# Recognition of the Vlms carrier domain by a nanobody

The target was the carrier domain of Vlms, a nonribosomal peptide synthetase from Lecanicillium sp. Its binding site was largely helical, combining nonpolar side chains with polar and positively charged ones.

Target sequence: SSMSTVEQELRQIWSKVLDVPLRSVTYSANFFSLGGDSITAMQVVSACRARGIIVTVRKVLDCQTIPQLALAAESQA

Starting nanobody: QVQLQESGGGLVQAGGSLRLSCAAAGRIVSIDIIGWFRQAPGKEREFVGTMDLEGPELYYADSVKGRFIISRDNAKNTVYLQMNSLKPEDTAVYYCAAIPWGKSFDDYETYWGQGTQVTVSS

Computed backbone of the complex, before any changes:
């Protein structure tokens, strides 16, 4: 089956922010291995907020895969 | 066009304190997230810390955690970096970076200040 809606949104955001093809942002793709850093983490947080997804810079940097970050986003109040 | 300006740098003895300011000017009214970075001579720019201005989220690099404090003035579009217990290793040009509120996920452009020098003598 396919990824959740939040996971699909996060894949699109990572693809845009990190300037990588969407197909490269797989279940197991690692944020840092795709070229992510603290600057792009800030950009991911902002892009997520524009889509109504609430994450933090700490969570983006600590939750290094799409499923991990999606879980952190869904657990916030 | 956002224009960021850092201020408050200078020369300070080891163990001392400085407070840096980052002020936004120009057409952007609101900042979404701000970060502090620094670059020492001959080294790559390194992350210092961030503040999510819409949440109370603060995040610091391990090298400054417990010594540096990011805060803001809610009445002003100004963010501060309070630097305590300064060490010679903290000597660097300090930059603020800001991402303003965007209207779509494509609106995450990052704006940088020109930097302020901090020199910590032993």
């Amino acid at each position: 089956s396919s990824m959740s809606t939040v996971e699909q949104e996060l894949r699109q955001i990572w693809s845009k922010v990190l300037d990588v093809p969407l197909r490269s942002v797989t279940y197991s793709a690692n944020f840092f291995s795709l070229g992510g850093d603290s600057i792009t983490a800030m950009q991911v947080v902002s892009a997520c907020r524009a889509r109504g997804i609430i994450v933090t810079v700490r969570k983006v940097l600590d939750c290094q895969t799409i499923p991990q970050l999606a879980l952190a986003a869904e657990s916030q109040a | 066009q956002v224009q960021l300006q850092e201020s408050g740098g200078g020369l300070v003895q080891a163990g001392g304190s400085l407070r840096l300011s980052c002020a936004a000017a120009g057409r952007i009214v609101s900042i979404d997230i701000i970060g502090w970075f620094r670059q020492a001579p001959g080294k790559e720019r390194e992350f210092v810390g961030t503040m999510d201005l819409e949440g109370p989220e603060l995040y610091y690099a391990d090298s400054v955690k417990g010594r540096f404090i990011i805060s803001r003035d809610n009445a002003k579009n100004t963010v501060y970096l309070q630097m305590n217990s300064l060490k010679p290793e903290d000597t660097a040009v300090y930059y603020c970076a800001a991402i303003p509120w965007g209207k779509s996920f494509d609106d995450y452009e990052t704006y940088w200040g020109q930097g302020t020098q901090v020199t910590v003598s032993s």

All structures and outcomes here came from computation, not from an assay. Numbering runs sequentially along each chain rather than following an antibody scheme.

The nanobody initially covered target M42 with I33, F37 and I99, and formed salt bridges to target R49 through D32 and D52. Each step edited the nanobody and was compared with the current lead, the best design up to that point.

## Step 1: T50->N + I99->L

This pair was computed to be strongly unfavorable. In CDR3, I99 had rested against target M42 and Q43, while T50 in CDR2 had grazed target M42 and V57. The variant had no reliable pose, so neither the added polarity nor the shifted branching could be singled out.

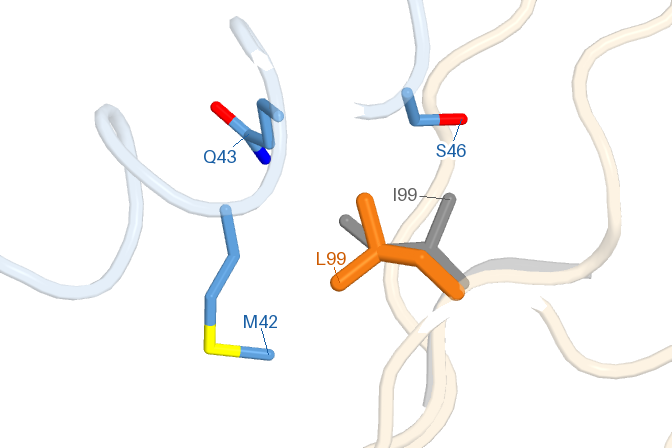
I99->L beside target M42, Q43 and S46, with the old side chain gray, the new one orange and target residues blue. The close-ups each come from a single predicted structure, whose polar contacts are dashed; only those that persist from model to model count as bonds in the text.

## Step 2: I34->R + E54->G + I99->V

Together these edits were expected to reduce affinity sharply. No convincing complex emerged. They put a charge in CDR1 near target M42, removed a CDR2 side chain that had met target R49, and shortened I99, any of which might have loosened the fit.

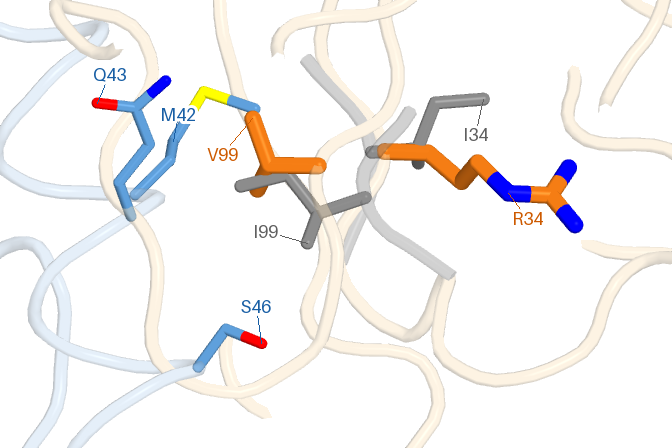
I99->V + I34->R laid onto the earlier design's pose, near target M42, Q43 and S46.

## Step 3: I33->T + E57->H

The computed effect was unfavorable. In CDR1, I33 had touched target M42 and V45, but the smaller, more polar threonine reached only M42. In CDR2, histidine kept the contact with target T56. Lost nonpolar packing was a plausible cause, although the edits were not separated.

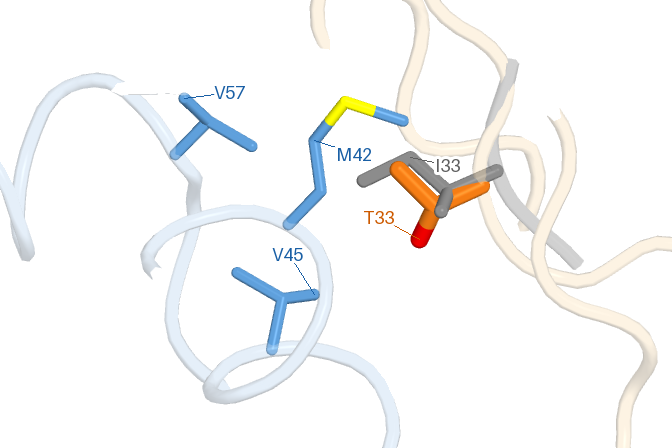
I33->T with target M42, V45 and V57.

## Step 4: G35->A + E57->L

A large drop in affinity was expected, and the binding pose became uncertain. G35 in CDR1 had lain just within reach of target M42, perhaps with little room for a methyl group. Leucine also removed the binder's carboxylate beside target T56.

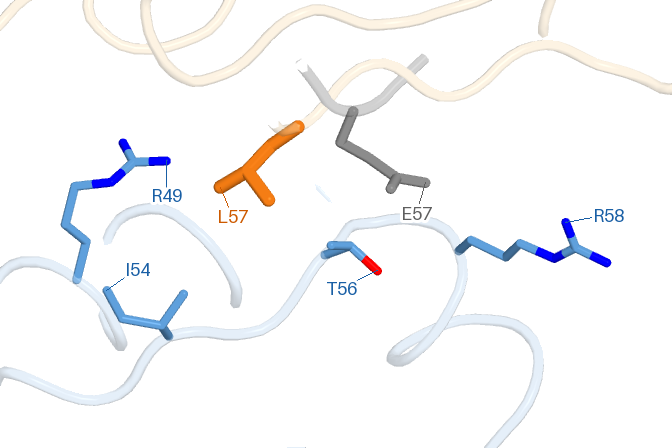
E57->L with target R49, T56 and R58.

## Step 5: T50->I + E57->K + F105->I

These substitutions were computed to be highly unfavorable. F105 in CDR3 had spanned target K16, A47 and R51. Removing its ring, enlarging position 50 and reversing a charge near target R58 were all possible liabilities, but no dependable pose distinguished them.

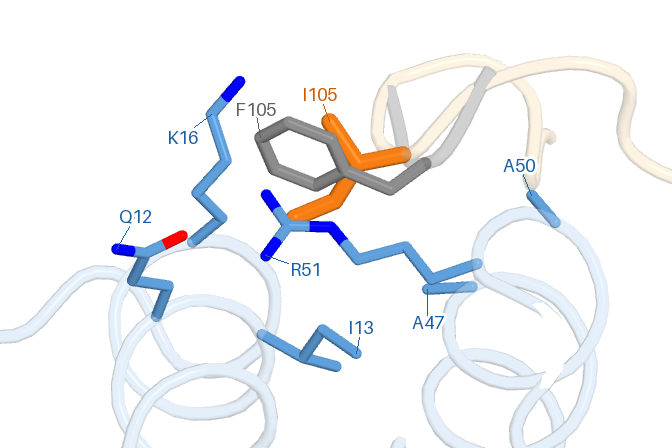
F105->I among target Q12, I13, K16, A47 and R51.

## Step 6: D52->A + I99->T + T110->K

Affinity was expected to fall steeply, and the complex could not be placed with confidence. Alanine could not replace the D52 salt bridge to target R49. Threonine offered target M42 less nonpolar surface, and lysine replaced a CDR3 residue that had hydrogen-bonded to target Q43.

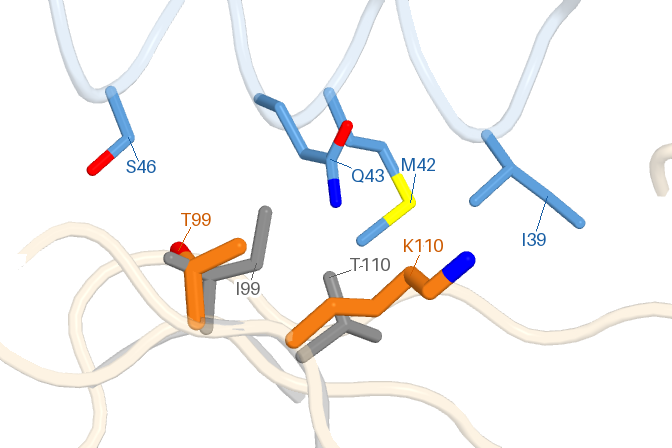
I99->T + T110->K near target I39, M42 and Q43.

## Step 7: G35->D + Y108->F

This combination was computed to be very unfavorable. Y108 in CDR3 had hydrogen-bonded to the backbone of target K16 and touched target V17 and Q43. With no settled pose, the cause stayed open, but an aspartate beside nonpolar target M42 may have been costly to bury.

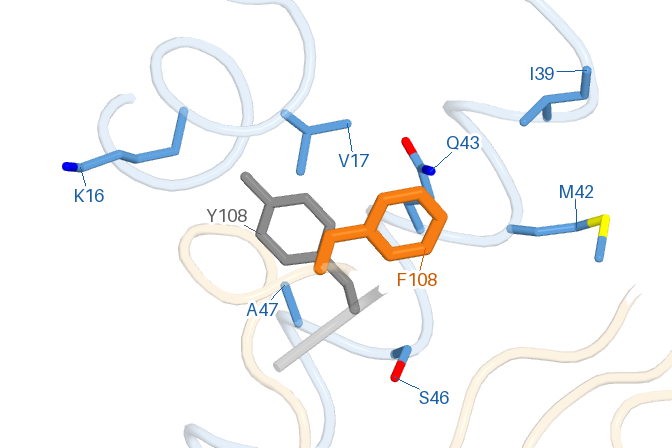
Y108->F laid onto the earlier design's pose, near target K16, V17 and Q43.

## Step 8: I33->L + G102->D

These edits were expected to enhance affinity greatly, and the variant became the current lead. Leucine kept target M42 and V45 and also reached S46, whereas position 102 in CDR3 made no consistent contact before or after.

Elsewhere, binder Y59 gained target V57, Y108 gained A47, and T110 gained I39. Binder I99 lost target Q43, and Y108 lost its hydrogen bond to the K16 backbone. Leucine's shape may have suited the helix better, though an indirect effect of D102 remained possible.

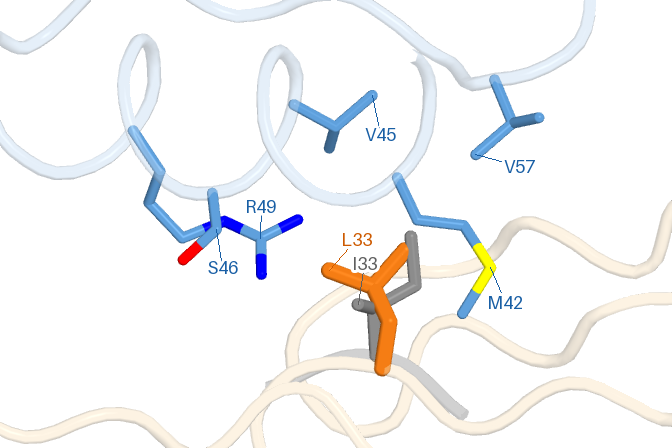
I33->L against target M42, V45 and S46.

## Step 9: G55->N + Y59->G + Y108->F

The result was computed to be markedly unfavorable. In CDR2, Y59 had covered target V57, R58 and L61, and glycine lost all three. Binder E57 also lost its hydrogen bonds to the target backbone, and a new salt bridge from binder D62 to target R58 did not make up the difference. N55 still only brushed target R49, and F108 stayed against target K16 and Q43, leaving the missing ring at 59 as the likeliest cause.

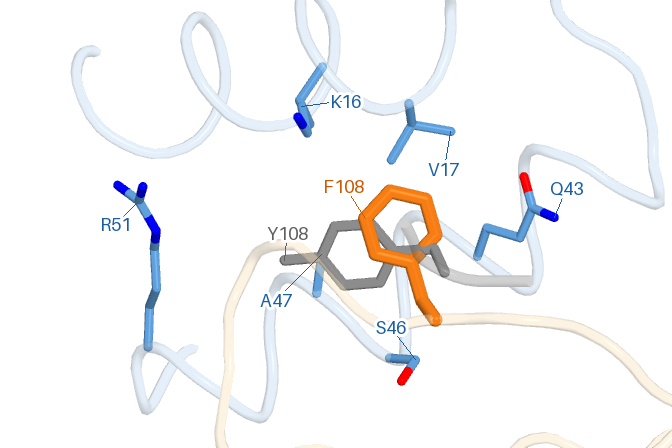
Y108->F near target K16, V17, Q43 and A47.

## Step 10: G35->R + Y59->S + Y108->W

Much weaker affinity was expected, and no trustworthy pose was found. Serine removed the ring that had covered target V57, R58 and L61. Meanwhile, arginine and tryptophan added bulk near target M42 and Q43, respectively, which may have caused crowding.

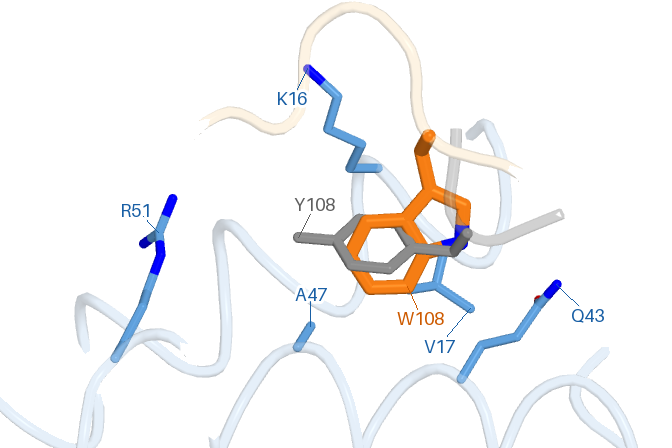
Y108->W near target K16, V17 and Q43.

## Step 11: S30->G + E57->S

This pair proved strongly unfavorable in the computation. In the current lead, E57 touched target T56 and V57 and hydrogen-bonded to the backbone of V57 and R58. Serine kept only T56, and binder L33 and T110 each lost a contact. Since position 30 in CDR1 stayed off the interface, the likelier explanation was that serine was too short to reach that backbone.

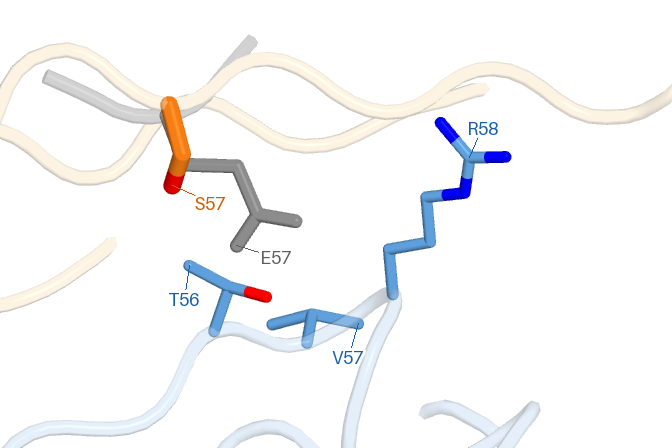
E57->S beside target T56, V57 and R58.

## Step 12: Y59->F + D102->S + Y108->F

The three edits were expected to enhance affinity and were carried forward as the current lead. F59 kept target V57, R58 and L61, suggesting that the ring mattered more than the hydroxyl. F108 retained target K16 and Q43, traded A47 for V17, and lost a backbone hydrogen bond to Q43. S102 skimmed target A50, binder I99 regained target Q43, and binder T110 lost target I39.

No single edit could be credited. However, F108 was evidently tolerated here, which cast more suspicion on its partners in steps 7 and 9.

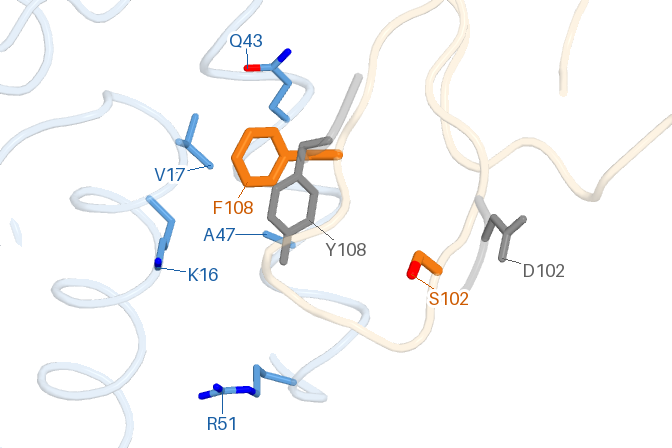
Y108->F + D102->S with target K16, V17, Q43 and A47.

## Step 13: F59->E + S104->V

A severe loss of affinity was expected, with no well-defined pose. Glutamate might have complemented target R58, but it could not supply a ring's nonpolar surface to target V57 and L61. S104 in CDR3 had only grazed target A50, and the role of valine was unclear.

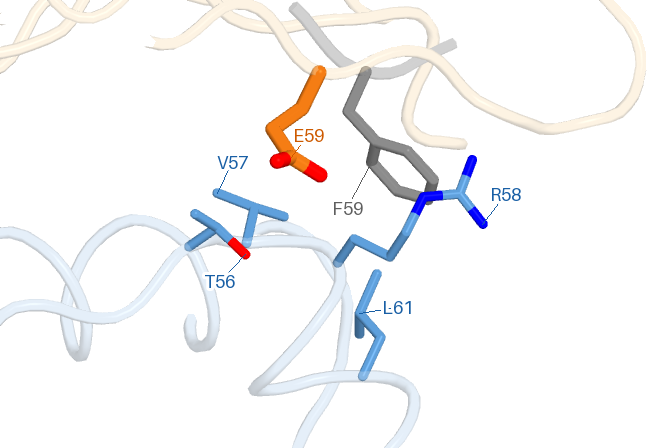
F59->E near target V57, R58 and L61.

## Step 14: E57->F + W101->D

The computed outcome was heavily unfavorable. Phenylalanine touched only target T56, giving up both backbone hydrogen bonds. W101 in CDR3 had lain against target R49, and aspartate made no lasting contact despite its complementary charge. Binder F105 and D106 also lost target Q12 and K16, respectively, suggesting a disturbed loop.

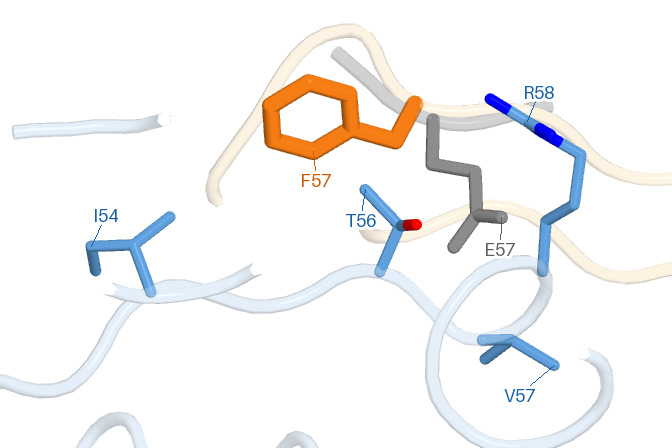
E57->F beside target T56, V57 and R58.

## Step 15: D52->Y + F59->W

These larger side chains were expected to reduce affinity. Y52 packed against target V45 and R49 but gave up the salt bridge, while W59 met the same residues as phenylalanine. Binder D32 and L33 lost target S46, although I99 gained it. The added bulk apparently did not repay the lost polar interactions.

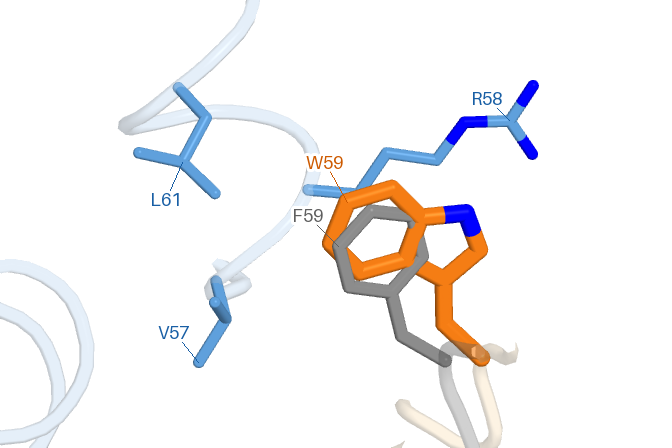
F59->W against target V57, R58 and L61.

## Step 16: E57->Y + S102->A + F105->I

This set was computed to be unfavorable by a wide margin. Y57 kept the hydrogen bond to the backbone of target R58 but lost that to V57. I105 retained most of the ring's partners but not target Q12. A102 reached target S46, while binder D32 and L33 lost their packing there. Binder D106 gained a salt bridge to target K16, so the mixed contacts only partly explained the size of the loss.

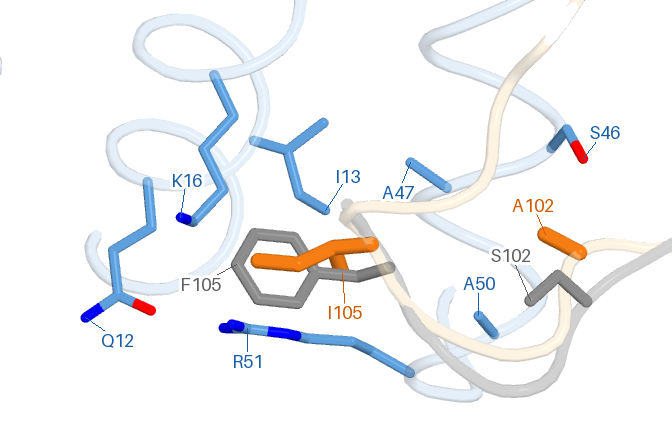
F105->I + S102->A near target Q12, K16, S46 and A47.

## Step 17: T50->V + I99->N + S102->L

Lower affinity was expected from this variant. V50 added target M42 to its contact with V57. N99 left target Q43 and hydrogen-bonded to S46 and the M42 backbone, and L102 also reached S46. However, binder D32 and L33 lost their packing on target S46, and F59 lost target V57. The new contacts seemed to displace established ones.

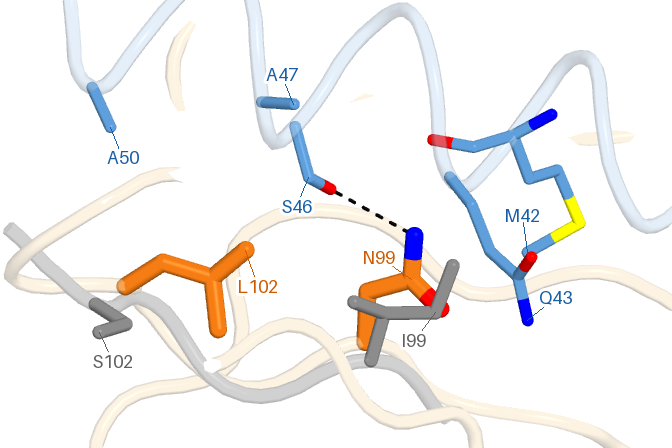
I99->N + S102->L around target M42, Q43 and S46.

## What the target wants from a binder

The best design came from step 12. It carried I33->L + Y59->F + G102->S + Y108->F, had a confidently modelled interface, and was expected to have much higher affinity than the starting nanobody.

Final nanobody: QVQLQESGGGLVQAGGSLRLSCAAAGRIVSIDLIGWFRQAPGKEREFVGTMDLEGPELFYADSVKGRFIISRDNAKNTVYLQMNSLKPEDTAVYYCAAIPWSKSFDDFETYWGQGTQVTVSS

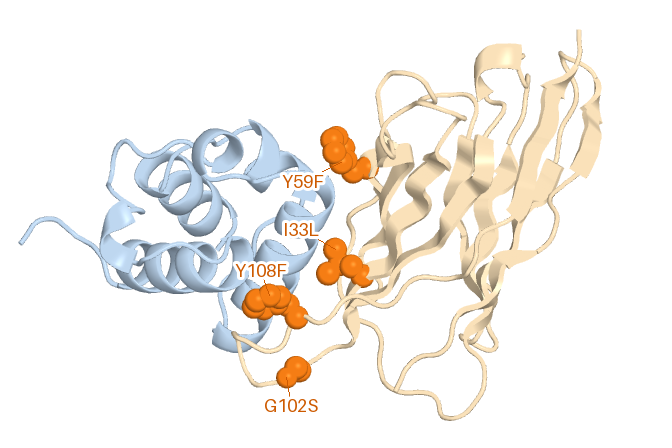
The final complex, with the target pale blue, the binder pale orange and side chains differing from the start as orange spheres.

The predictions favored nonpolar cover for target M42, V45 and I39, supplied by binder L33 and I99 and framework F37 and W112. Target R49 was best served by acidic D32 and D52, with W101 alongside. Binder D32 and T110 provided hydrogen bonds to target S46 and Q43.

At one flank, the predictions favored glutamate at binder position 57 for the backbone of target V57 and R58, and phenylalanine at 59 over V57, R58 and L61. At the other, they favored the rings of binder F105 and F108 around target K16.

The changes to avoid were adding a side chain at binder G35, replacing E57 or I99, removing the ring at 59 or 105, and giving up the D52 salt bridge. Each appeared only in variants predicted to be worse, but always alongside other edits, so these cautions remained inferences.